A glutamine on the RQC P-site tRNA stabilizing factor, from the Terrabacteria group, sits ringed by side chains from both halves of an antibody Fv. Every structure and outcome here is a computer prediction of binding, and none has been measured.

The target: MRLDKFLKVSRLIKRRTVANEVSDTGRVFVNGNPAKPAKQVKEGDVIRIEYANRAVTAKILKVPANNVSVQEAPTLYEIIE

The starting antibody: VH: QVQLVQSGAEVKKPGASVKVSCKASGYTFTKSIINWMRQAPGQGLEWMGWIVPLYGETTYADKFQGRVTFTLDTSISTAYMELSRLRSDDTAVYYCARPPFPSSSKDNEDIWGQGTLVTVSS VL: DVVMTQSPLSLPVTLGQPASISCRSSQSLVDDNGSTYLHWYLQKPGQSPQLLIYEVSNRYSGVPDRFSGSGSGTDFTLKISRVEAEDVGVYYCMQASSLPLTFGQGTKLEIK

In silico complex, binder last:
């Protein structure tokens, strides 16, 4: 699954249209490397999202084949910071 | 057999706090969220929020923000809901529930606790 | 917040007759992939709510085929083809497309 789609489906960036902008600016990292929106992600990948005053780090636990409900979304990852 | 078993009924005075427990069994506690709902006598269902047991993140409905706290003890597969500064209109049956995830595995059951009556009266 | 409006709120029905419950949302429940997270619950007297129908029209495990759901967008219907005594209780629609999760007011089904 593309990084930008995973960020949207998992709601890590709270369903904002910002998901593409953040990924495109290189403020999103996959396994320590700056990542573009089209980067393919998989189970076990570690995503880091840098904001102005904080960062969020999450490990991907499940990449769904389709969209998931708002209730299932938090189960797709584990916050590790 | 998958179950959510809640603590017993409580009677509280206005201004007090209440803490309701919800013990899970028959499934891996960290693989689902726990919702909290309430139902005033003769009224409908109201969602209060949820907690993600895997890493403890909480989401509260705006109405309860600042008065409700969800916590966990993962060692005993138990979730807690604490509601503070109780008012008479907080009298309700409180439910914990695990939603089904149809996209997931055979552990996609819809499970509700039996409910906990909290009565707030002077 | 998405407001869920049920109609009727009270539904007296003769045994063996059909019943129909309407649910309307204040905004579309369809997500980007065409999924609609509209669910129906039954709360029997003295019991916790139980899931009947998920995602508009899918019967939950163990639910009799006399229960069916339909609708799209903002308008949804639960139908019972032949009401039985065990169907008595309060029916709720609920949306899980956006936060906060919201329920309809409930429809009390009674045998007259």
């Amino acid at each position: 699954m593309r990084l930008d789609k995973f960020l949207k489906v998992s709601r890590l960036i709270k369903r904002r249209t910002v998901a593409n902008e953040v990924s495109d600016t290189g403020r999103v990292f996959v396994n320590g490397n700056p990542a573009k929106p089209a980067k393919q992600v998989k189970e076990g990948d570690v995503i880091r999202i840098e904001y102005a005053n904080r960062a969020v780090t999450a490990k991907i636990l499940k990449v769904p084949a389709n969209n998931v409900s708002v209730q299932e979304a938090p189960t797709l990852y584990e916050i590790i910071e | 057999q998958v179950q959510l078993v809640q603590s017993g009924a409580e009677v509280k005075k206005p201004g007090a706090s209440v803490k309701v427990s919800c013990k899970a069994s028959g499934y891996t506690f960290t693989k689902s969220i726990i919702n909290w709902m309430r139902q005033a006598p003769g009224q409908g269902l109201e969602w209060m929020g949820w907690i993600v047991p895997l890493y403890g993140e909480t989401t509260y409905a705006d109405k309860f923000q600042g008065r409700v706290t969800f916590t966990l003890d993962t060692s005993i597969s138990t979730a807690y809901m604490e509601l503070s500064r109780l008012r008479s209109d907080d009298t309700a049956v409180y439910y914990c529930a695990r939603p089904p995830f149809p996209s997931s595995s055979k552990d996609n059951e819809d499970i509700w606790g039996q409910g906990t009556l909290v009565t707030v009266s002077s | 917040d998405v407001v869920m409006t049920q109609s009727p709120l009270s539904l007296p029905v003769t045994l063996g007759q059909p019943a129909s419950i309407s649910c309307r949302s204040s905004q579309s429940l369809v997500d980007d992939n065409g999924s609609t997270y509209l669910h129906w619950y039954l709360q029997k007297p003295g019991q916790s709510p139980q899931l009947l129908i998920y995602e508009v029209s899918n019967r939950y495990s163990g639910v009799p085929d006399r229960f069916s759901g339909s609708g799209s967008g903002t308008d949804f219907t639960l139908k019972i083809s032949r009401v039985e005594a065990e169907d008595v209780g309060v029916y709720y629609c609920m949306q899980a497309s956006s936060l906060p999760l919201t329920f309809g007011q409930g429809t009390k089904l009674e045998i007259k």

Numbering runs sequentially along each chain and follows no antibody scheme. Antibody residues are marked heavy or light, and unmarked residues belong to the target. The glutamine, Gln71, lies in a loop that leads into a short helix and then a strand. Each round alters the current lead, which at first is the starting antibody.

Problem: Heavy Pro99, in CDR-H3, rests against Gln71. What comes of mutating heavy proline 99 to isoleucine?

Solution: The predicted effect is negative, and proline stays. No reliable pose emerges, but a branched side chain may fit beside Gln71 less well than the compact ring.

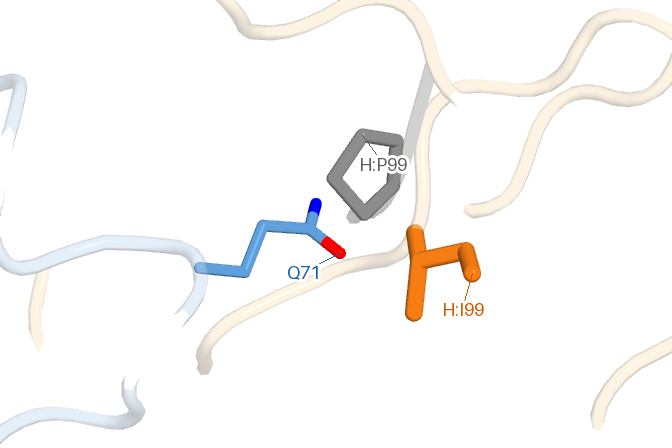
Heavy proline 99 to isoleucine beside Gln71, with the old side chain gray, the new one orange and the target blue. Throughout, dashed lines are the polar contacts of just the one model drawn; the text counts only contacts that most of the models share.

Problem: Heavy Tyr55, in CDR-H2, hydrogen-bonds to the Pro74 backbone and lies along Tyr77, Glu78 and Ile79 of the strand. How does heavy tyrosine 55 to phenylalanine fare?

Solution: Tyrosine remains, as the predicted effect is negative. The new contacts are uncertain, though phenylalanine lacks the hydroxyl, so losing the backbone bond is a plausible cause.

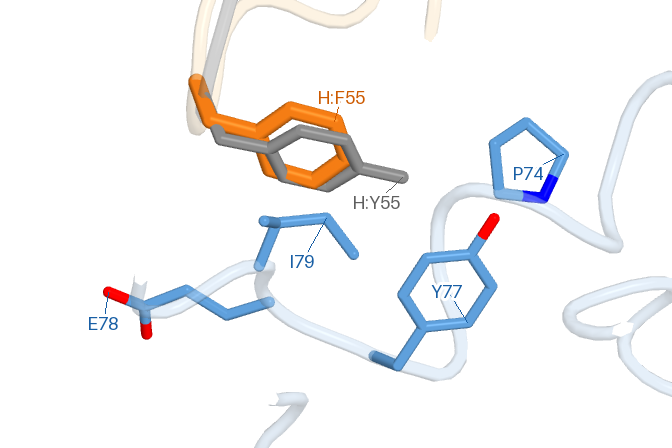
Heavy tyrosine 55 to phenylalanine, with Pro74, Tyr77, Glu78 and Ile79.

Problem: Heavy Pro102, in CDR-H3, makes no consistent contact with the target. What follows from heavy proline 102 to serine?

Solution: The predicted effect is positive, and this variant becomes the current lead. Serine only grazes Glu72, while light Tyr37 gains a hydrogen bond to the Asn67 backbone. Removing proline's constraint may let the loop, and the antibody with it, settle more comfortably.

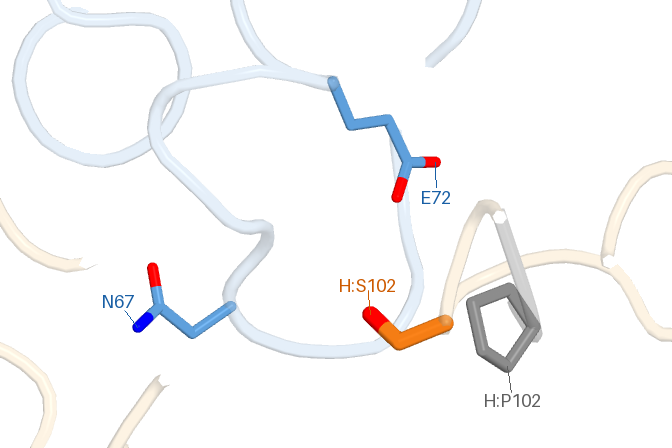
Heavy proline 102 to serine, with Asn67 and Glu72.

Problem: Light Asn33, in CDR-L1, leans on Asn67. What does light asparagine 33 to glycine do?

Solution: The predicted effect is roughly neutral, so the current lead stands. Glycine hardly reaches Asn67, but light Asp32 picks up a hydrogen bond to it, perhaps offsetting the lost packing.

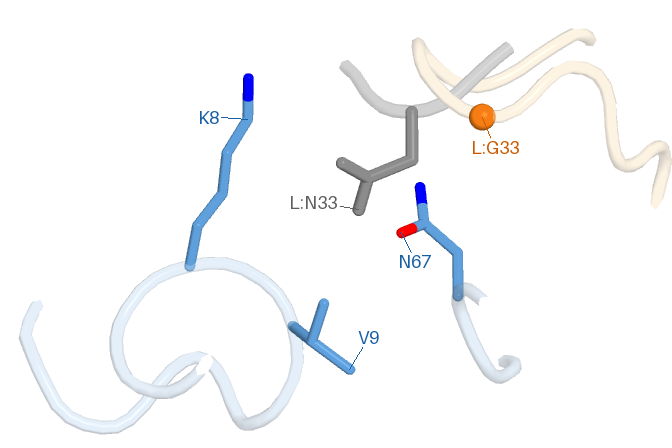
Light asparagine 33 to glycine, with Lys8, Val9 and Asn67.

Problem: Light Tyr37, also in CDR-L1, hydrogen-bonds to the backbone of Asn67 and Val68 and covers Val68 and Ser69. What happens with light tyrosine 37 to methionine?

Solution: A strongly negative predicted effect rules it out. There is no dependable structure to inspect, but a flexible chain probably supports this target loop less well than a flat ring.

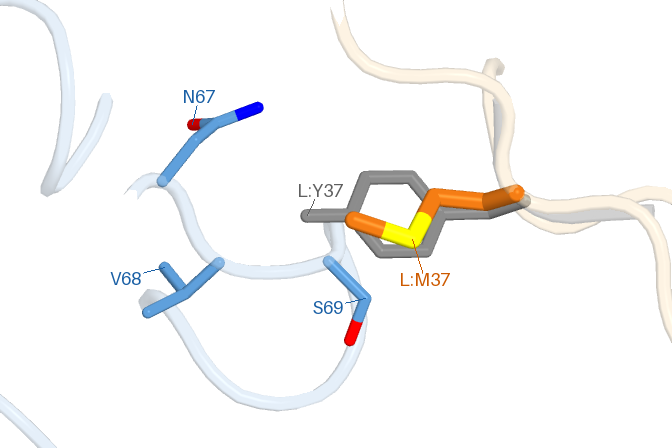
Light tyrosine 37 to methionine, with Asn67, Val68 and Ser69.

Problem: Heavy Ile33, in CDR-H1, contacts Gln71, while heavy Tyr55 spans the Pro74 backbone and the strand. What if one round combines heavy isoleucine 33 to valine with heavy tyrosine 55 to arginine?

Solution: The pair has a negative predicted effect and is dropped. Valine only brushes Gln71, Pro74 and Thr75. Arginine hydrogen-bonds to Pro74 and Tyr77 but leaves Glu78, and light Asp32 gains a salt bridge to Arg15. Looser packing may outweigh the new bonds, though neither mutation can be blamed alone.

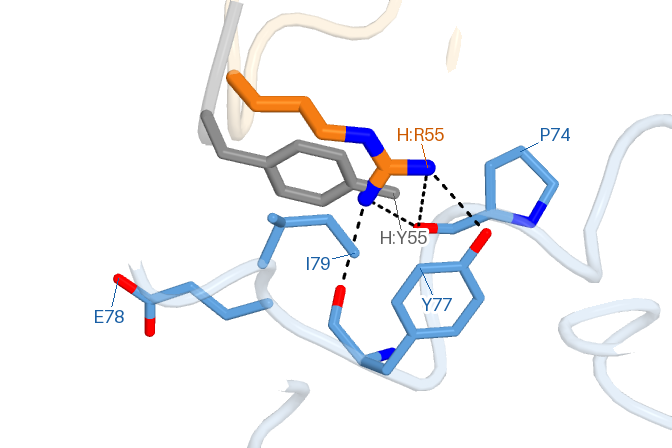
Heavy tyrosine 55 to arginine, with Pro74, Tyr77, Glu78 and Ile79.

Problem: Heavy Lys31, in CDR-H1, just reaches Thr75. How does heavy lysine 31 to arginine, which preserves the charge, compare?

Solution: It comes out negative in the prediction, and lysine is kept. Arginine touches Thr75 just as faintly. Light Asn33 gains contact with Lys8, but heavy Trp50 loses Pro74 and heavy Tyr55 loses Tyr77, suggesting a shift that unsettles CDR-H2.

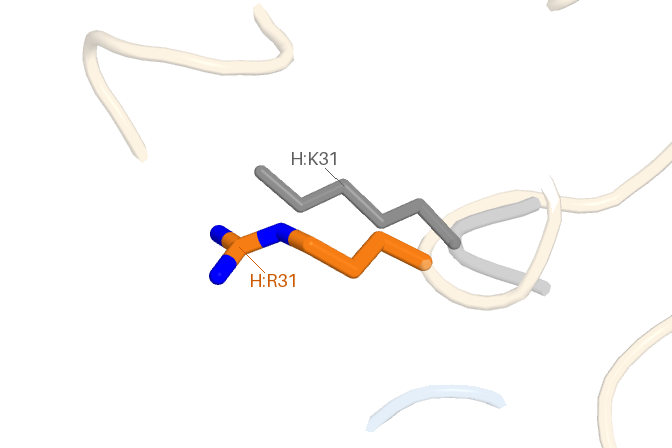
Heavy lysine 31 to arginine, with no target residue near enough to draw.

Problem: Heavy Ile33 sits against Gln71, and heavy Val52, in CDR-H2, against Pro74. What results from heavy isoleucine 33 to threonine together with heavy valine 52 to methionine?

Solution: The predicted effect is strongly negative, and neither is adopted. With no trustworthy pose, the cause could be lost hydrophobic surface beside Gln71, extra length beside Pro74, or both.

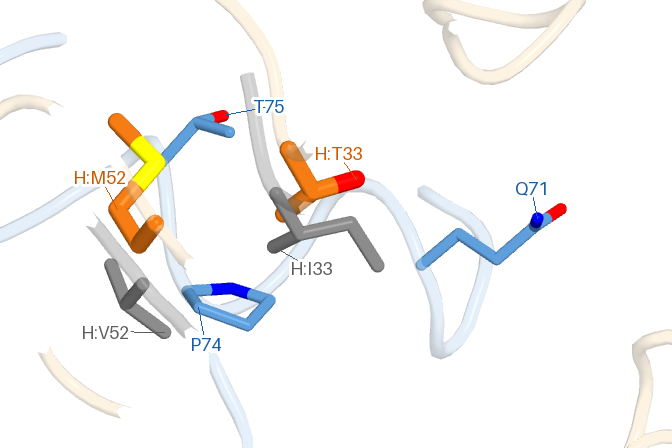
Heavy isoleucine 33 to threonine and heavy valine 52 to methionine, with Gln71, Pro74 and Thr75.

Problem: Light Ala96, in CDR-L3, also borders Gln71. What is the effect of light alanine 96 to asparagine?

Solution: Alanine stays, because the prediction turns sharply negative. The complex cannot be placed reliably, but there may be too little room for a larger side chain.

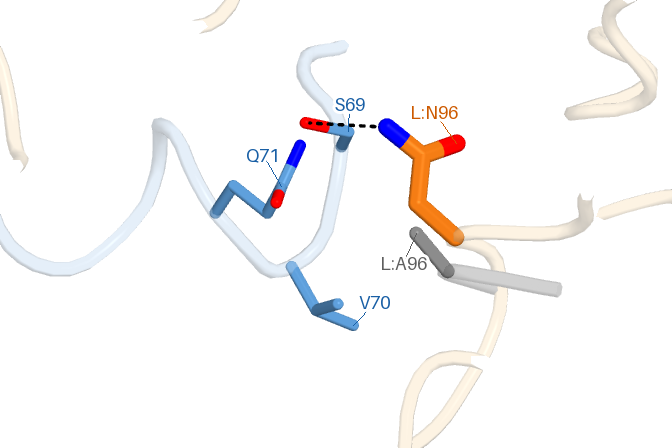
Light alanine 96 to asparagine, with Ser69, Val70 and Gln71.

Problem: Heavy Ser102 makes glancing contact with Glu72 at the start of the helix. Where does heavy serine 102 to tyrosine take the design?

Solution: The predicted effect is large and negative, so serine remains. No clear pose explains it, though a bulky ring might keep CDR-H3 from approaching the helix.

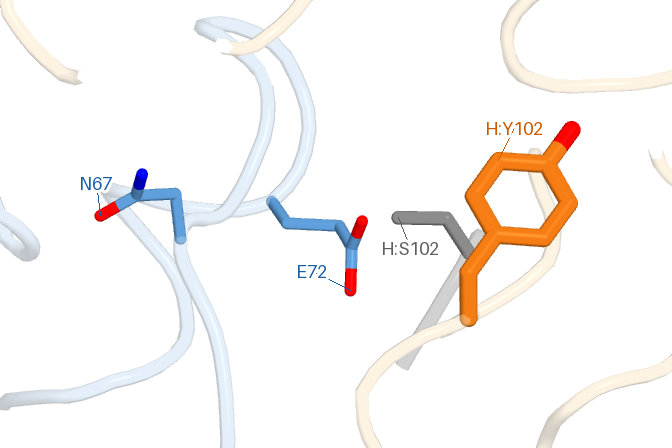
Heavy serine 102 to tyrosine, with Asn67 and Glu72.

Problem: Heavy Tyr55 meets Pro74 and the strand, and light Asn33 meets Asn67. How does heavy tyrosine 55 to arginine do alongside light asparagine 33 to aspartate?

Solution: Their joint predicted effect is negative, leaving the current lead unchanged. The contacts are unresolved. Both rounds containing this arginine fall short, which casts suspicion on it without isolating it.

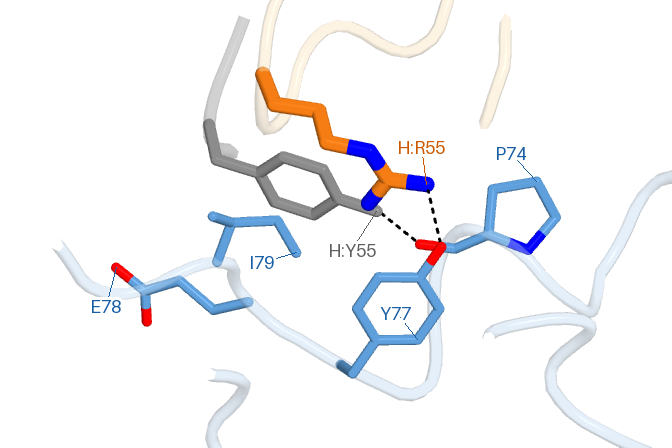
Heavy tyrosine 55 to arginine, near Pro74, Tyr77, Glu78 and Ile79.

Problem: Light Tyr37 lies over Val68 and Ser69 and bonds to the backbone of Asn67 and Val68. What comes of light tyrosine 37 to phenylalanine?

Solution: Phenylalanine joins the current lead with a positive predicted effect. The ring keeps its packing without those hydrogen bonds. Light Asn33 gains contact with Lys8 and a backbone bond to Asn67, while light Asp31 loses its bond to Asn67. Taken with the methionine result, this suggests that the ring matters and the hydroxyl is dispensable.

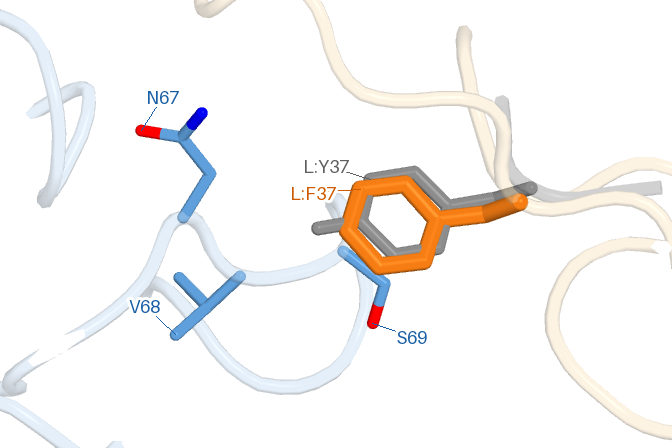
Light tyrosine 37 to phenylalanine, with Asn67, Val68 and Ser69.

Problem: Heavy Trp50, in CDR-H2, presses against Val70 and Gln71. How does heavy tryptophan 50 to methionine turn out?

Solution: The predicted effect is negative, and tryptophan is retained. Methionine reaches Gln71 but not Val70, and heavy Pro99 slips off Gln71. Hydrogen bonds are both gained and lost elsewhere, so the missing breadth of the indole ring is a likely cause.

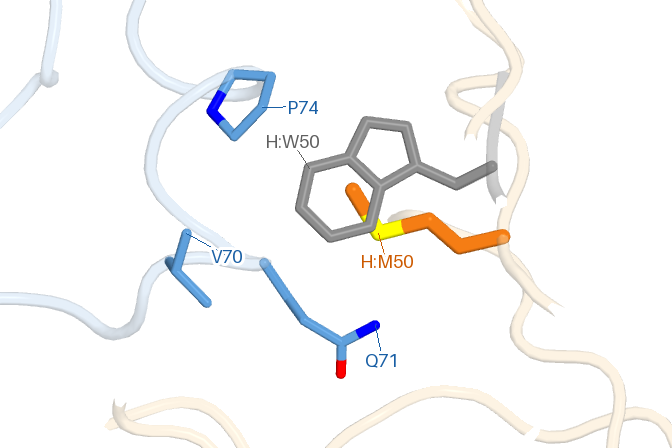
Heavy tryptophan 50 to methionine, with Val70, Gln71 and Pro74.

Problem: Light Ala96 touches Gln71 and now shares a backbone-to-backbone hydrogen bond with Val70. What does light alanine 96 to leucine bring?

Solution: It brings a strongly negative predicted effect and is set aside. Leucine still touches Gln71, but the Val70 bond disappears, and heavy Tyr55 loses Tyr77 and Ile79. Despite some new contacts elsewhere, the added bulk probably displaces the target, which would fit the asparagine result too.

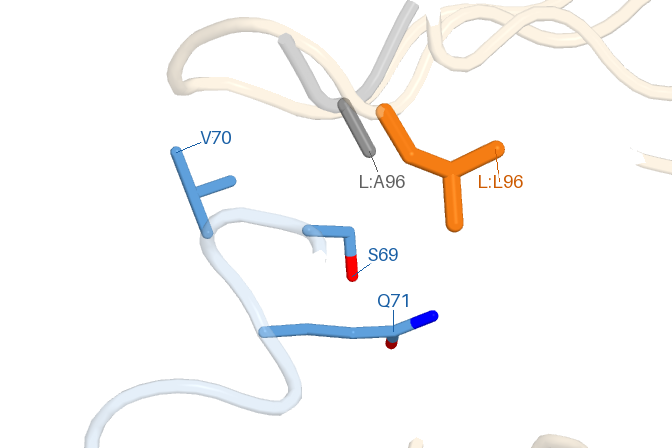
Light alanine 96 to leucine, with Ser69, Val70 and Gln71.

Problem: Heavy Phe101, in CDR-H3, rests on Glu72 and Thr75. Light Asn33 contacts Lys8, Val9 and Asn67, bonding to the last through its backbone. What follows from heavy phenylalanine 101 to leucine plus light asparagine 33 to aspartate?

Solution: Together they have a positive predicted effect, and both enter the current lead. Leucine keeps only Glu72. Aspartate hydrogen-bonds to both the backbone and side chain of Asn67, and light Asp31 also engages Asn67, although its salt bridge to Arg11 is among several contacts lost. A better polar network around Asn67 may be responsible, but the credit cannot be divided between the mutations.

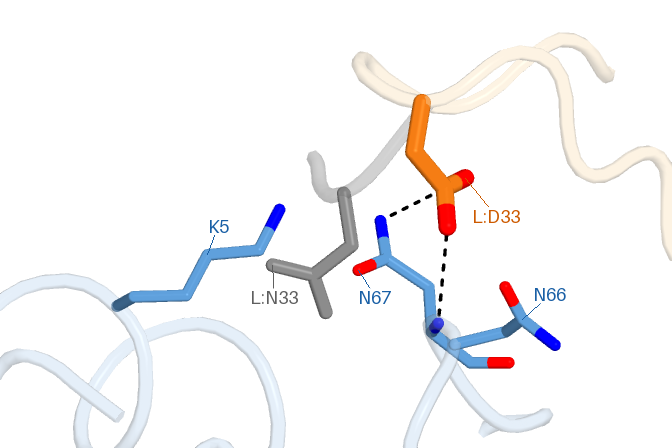
Light asparagine 33 to aspartate, with Lys5, Asn66 and Asn67, and the old antibody laid onto the new pose.

Problem: Light Asp32, in CDR-L1, forms a salt bridge with Lys8 and a hydrogen bond with Asn67. What happens with light aspartate 32 to proline?

Solution: The prediction is negative, so aspartate stays. Proline holds no lasting contact with the target, presumably because its uncharged ring can replace neither interaction.

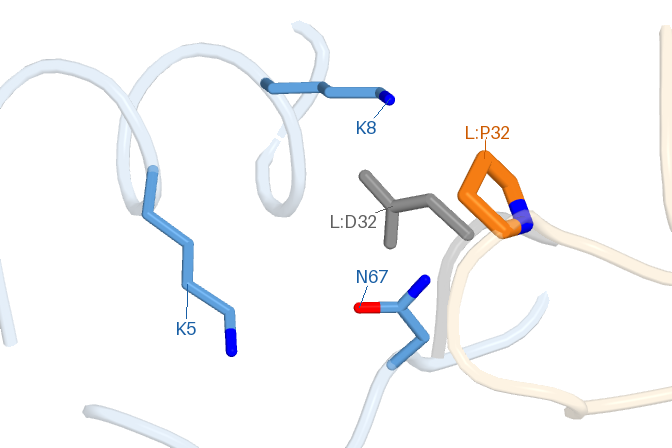
Light aspartate 32 to proline, with Lys5, Lys8 and Asn67.

Problem: Heavy Ile33 now nestles against both Gln71 and Pro74. How does heavy isoleucine 33 to serine fare?

Solution: Isoleucine keeps its place, the predicted effect being negative. Serine merely skims Gln71 and Thr75, and light Ala96 loses its packing with Gln71. Every variant with a smaller residue here falls behind, suggesting a need for hydrophobic bulk.

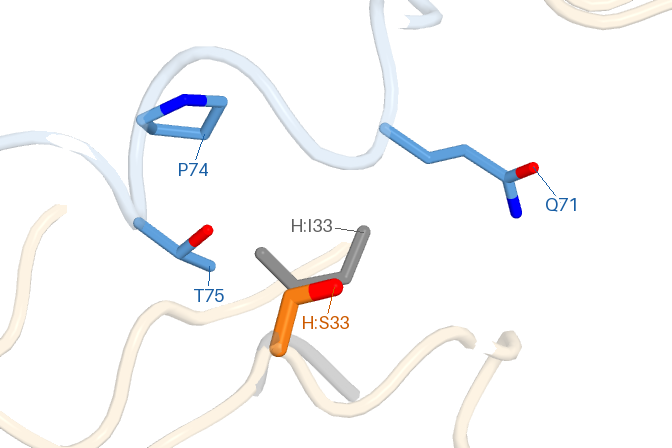
Heavy isoleucine 33 to serine, with Gln71, Pro74 and Thr75.

Problem: Heavy Ser103, in CDR-H3, hydrogen-bonds to Glu72 through both backbone and side chain. What does heavy serine 103 to tyrosine do?

Solution: Its predicted effect is negative, and serine is kept. Tyrosine reaches Lys62 and Leu76 and bonds to Thr75, but gives up Glu72. The close bonds to that carboxylate appear to be worth more than the new contacts.

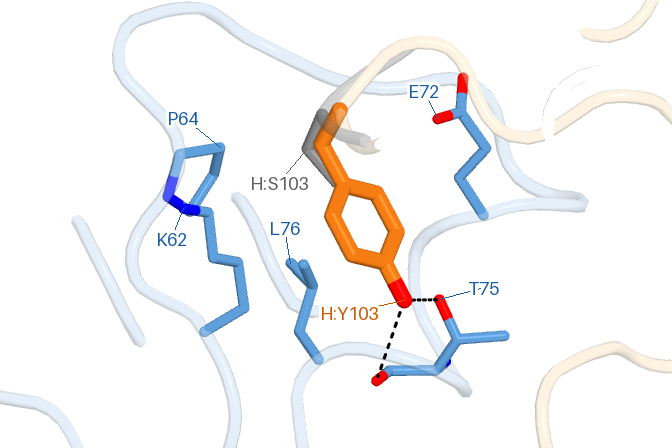
Heavy serine 103 to tyrosine, with Lys62, Pro64, Glu72, Thr75 and Leu76.

The best design overall carries heavy phenylalanine 101 to leucine, heavy proline 102 to serine, light asparagine 33 to aspartate and light tyrosine 37 to phenylalanine. Its interface is modelled with confidence, and its predicted binding is far better than that of the starting antibody.

Its sequence: VH: QVQLVQSGAEVKKPGASVKVSCKASGYTFTKSIINWMRQAPGQGLEWMGWIVPLYGETTYADKFQGRVTFTLDTSISTAYMELSRLRSDDTAVYYCARPPLSSSSKDNEDIWGQGTLVTVSS VL: DVVMTQSPLSLPVTLGQPASISCRSSQSLVDDDGSTFLHWYLQKPGQSPQLLIYEVSNRYSGVPDRFSGSGSGTDFTLKISRVEAEDVGVYYCMQASSLPLTFGQGTKLEIK

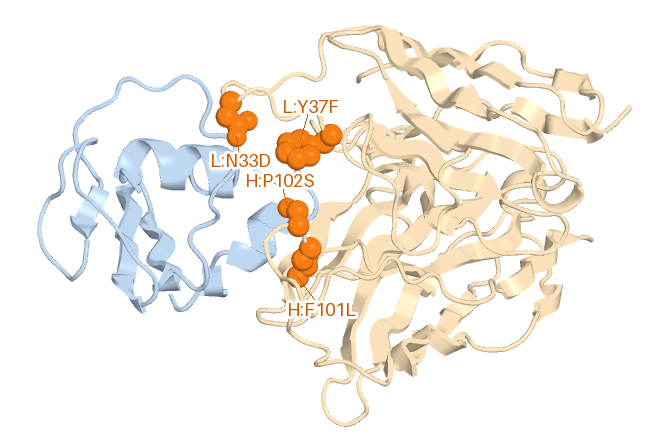
The final complex, with the target pale blue, the antibody pale orange and the side chains that differ from the start as orange spheres.

The predictions favor a snug enclosure for Gln71, with a hydrogen bond from heavy Asn35, hydrophobic walls from heavy Ile33, heavy Trp50 and light Leu101, and compact residues at heavy Pro99 and light Ala96. They also favor an aromatic ring on either side: heavy Tyr55 along the strand, with its hydroxyl bonded to the Pro74 backbone, and light Phe37 over Val68 and Ser69, where no hydroxyl is needed.

The preferred polar partners are short, with heavy Ser102 and heavy Ser103 bonding to Glu72, and the light-chain aspartates at 31 to 33 surrounding Asn67, the first two also pairing with Lys8. The changes to avoid are extra bulk at light 96, heavy 102 or heavy 103, a smaller residue at heavy 33, proline at light 32 or heavy 102, and methionine in place of the rings at heavy 50 and light 37.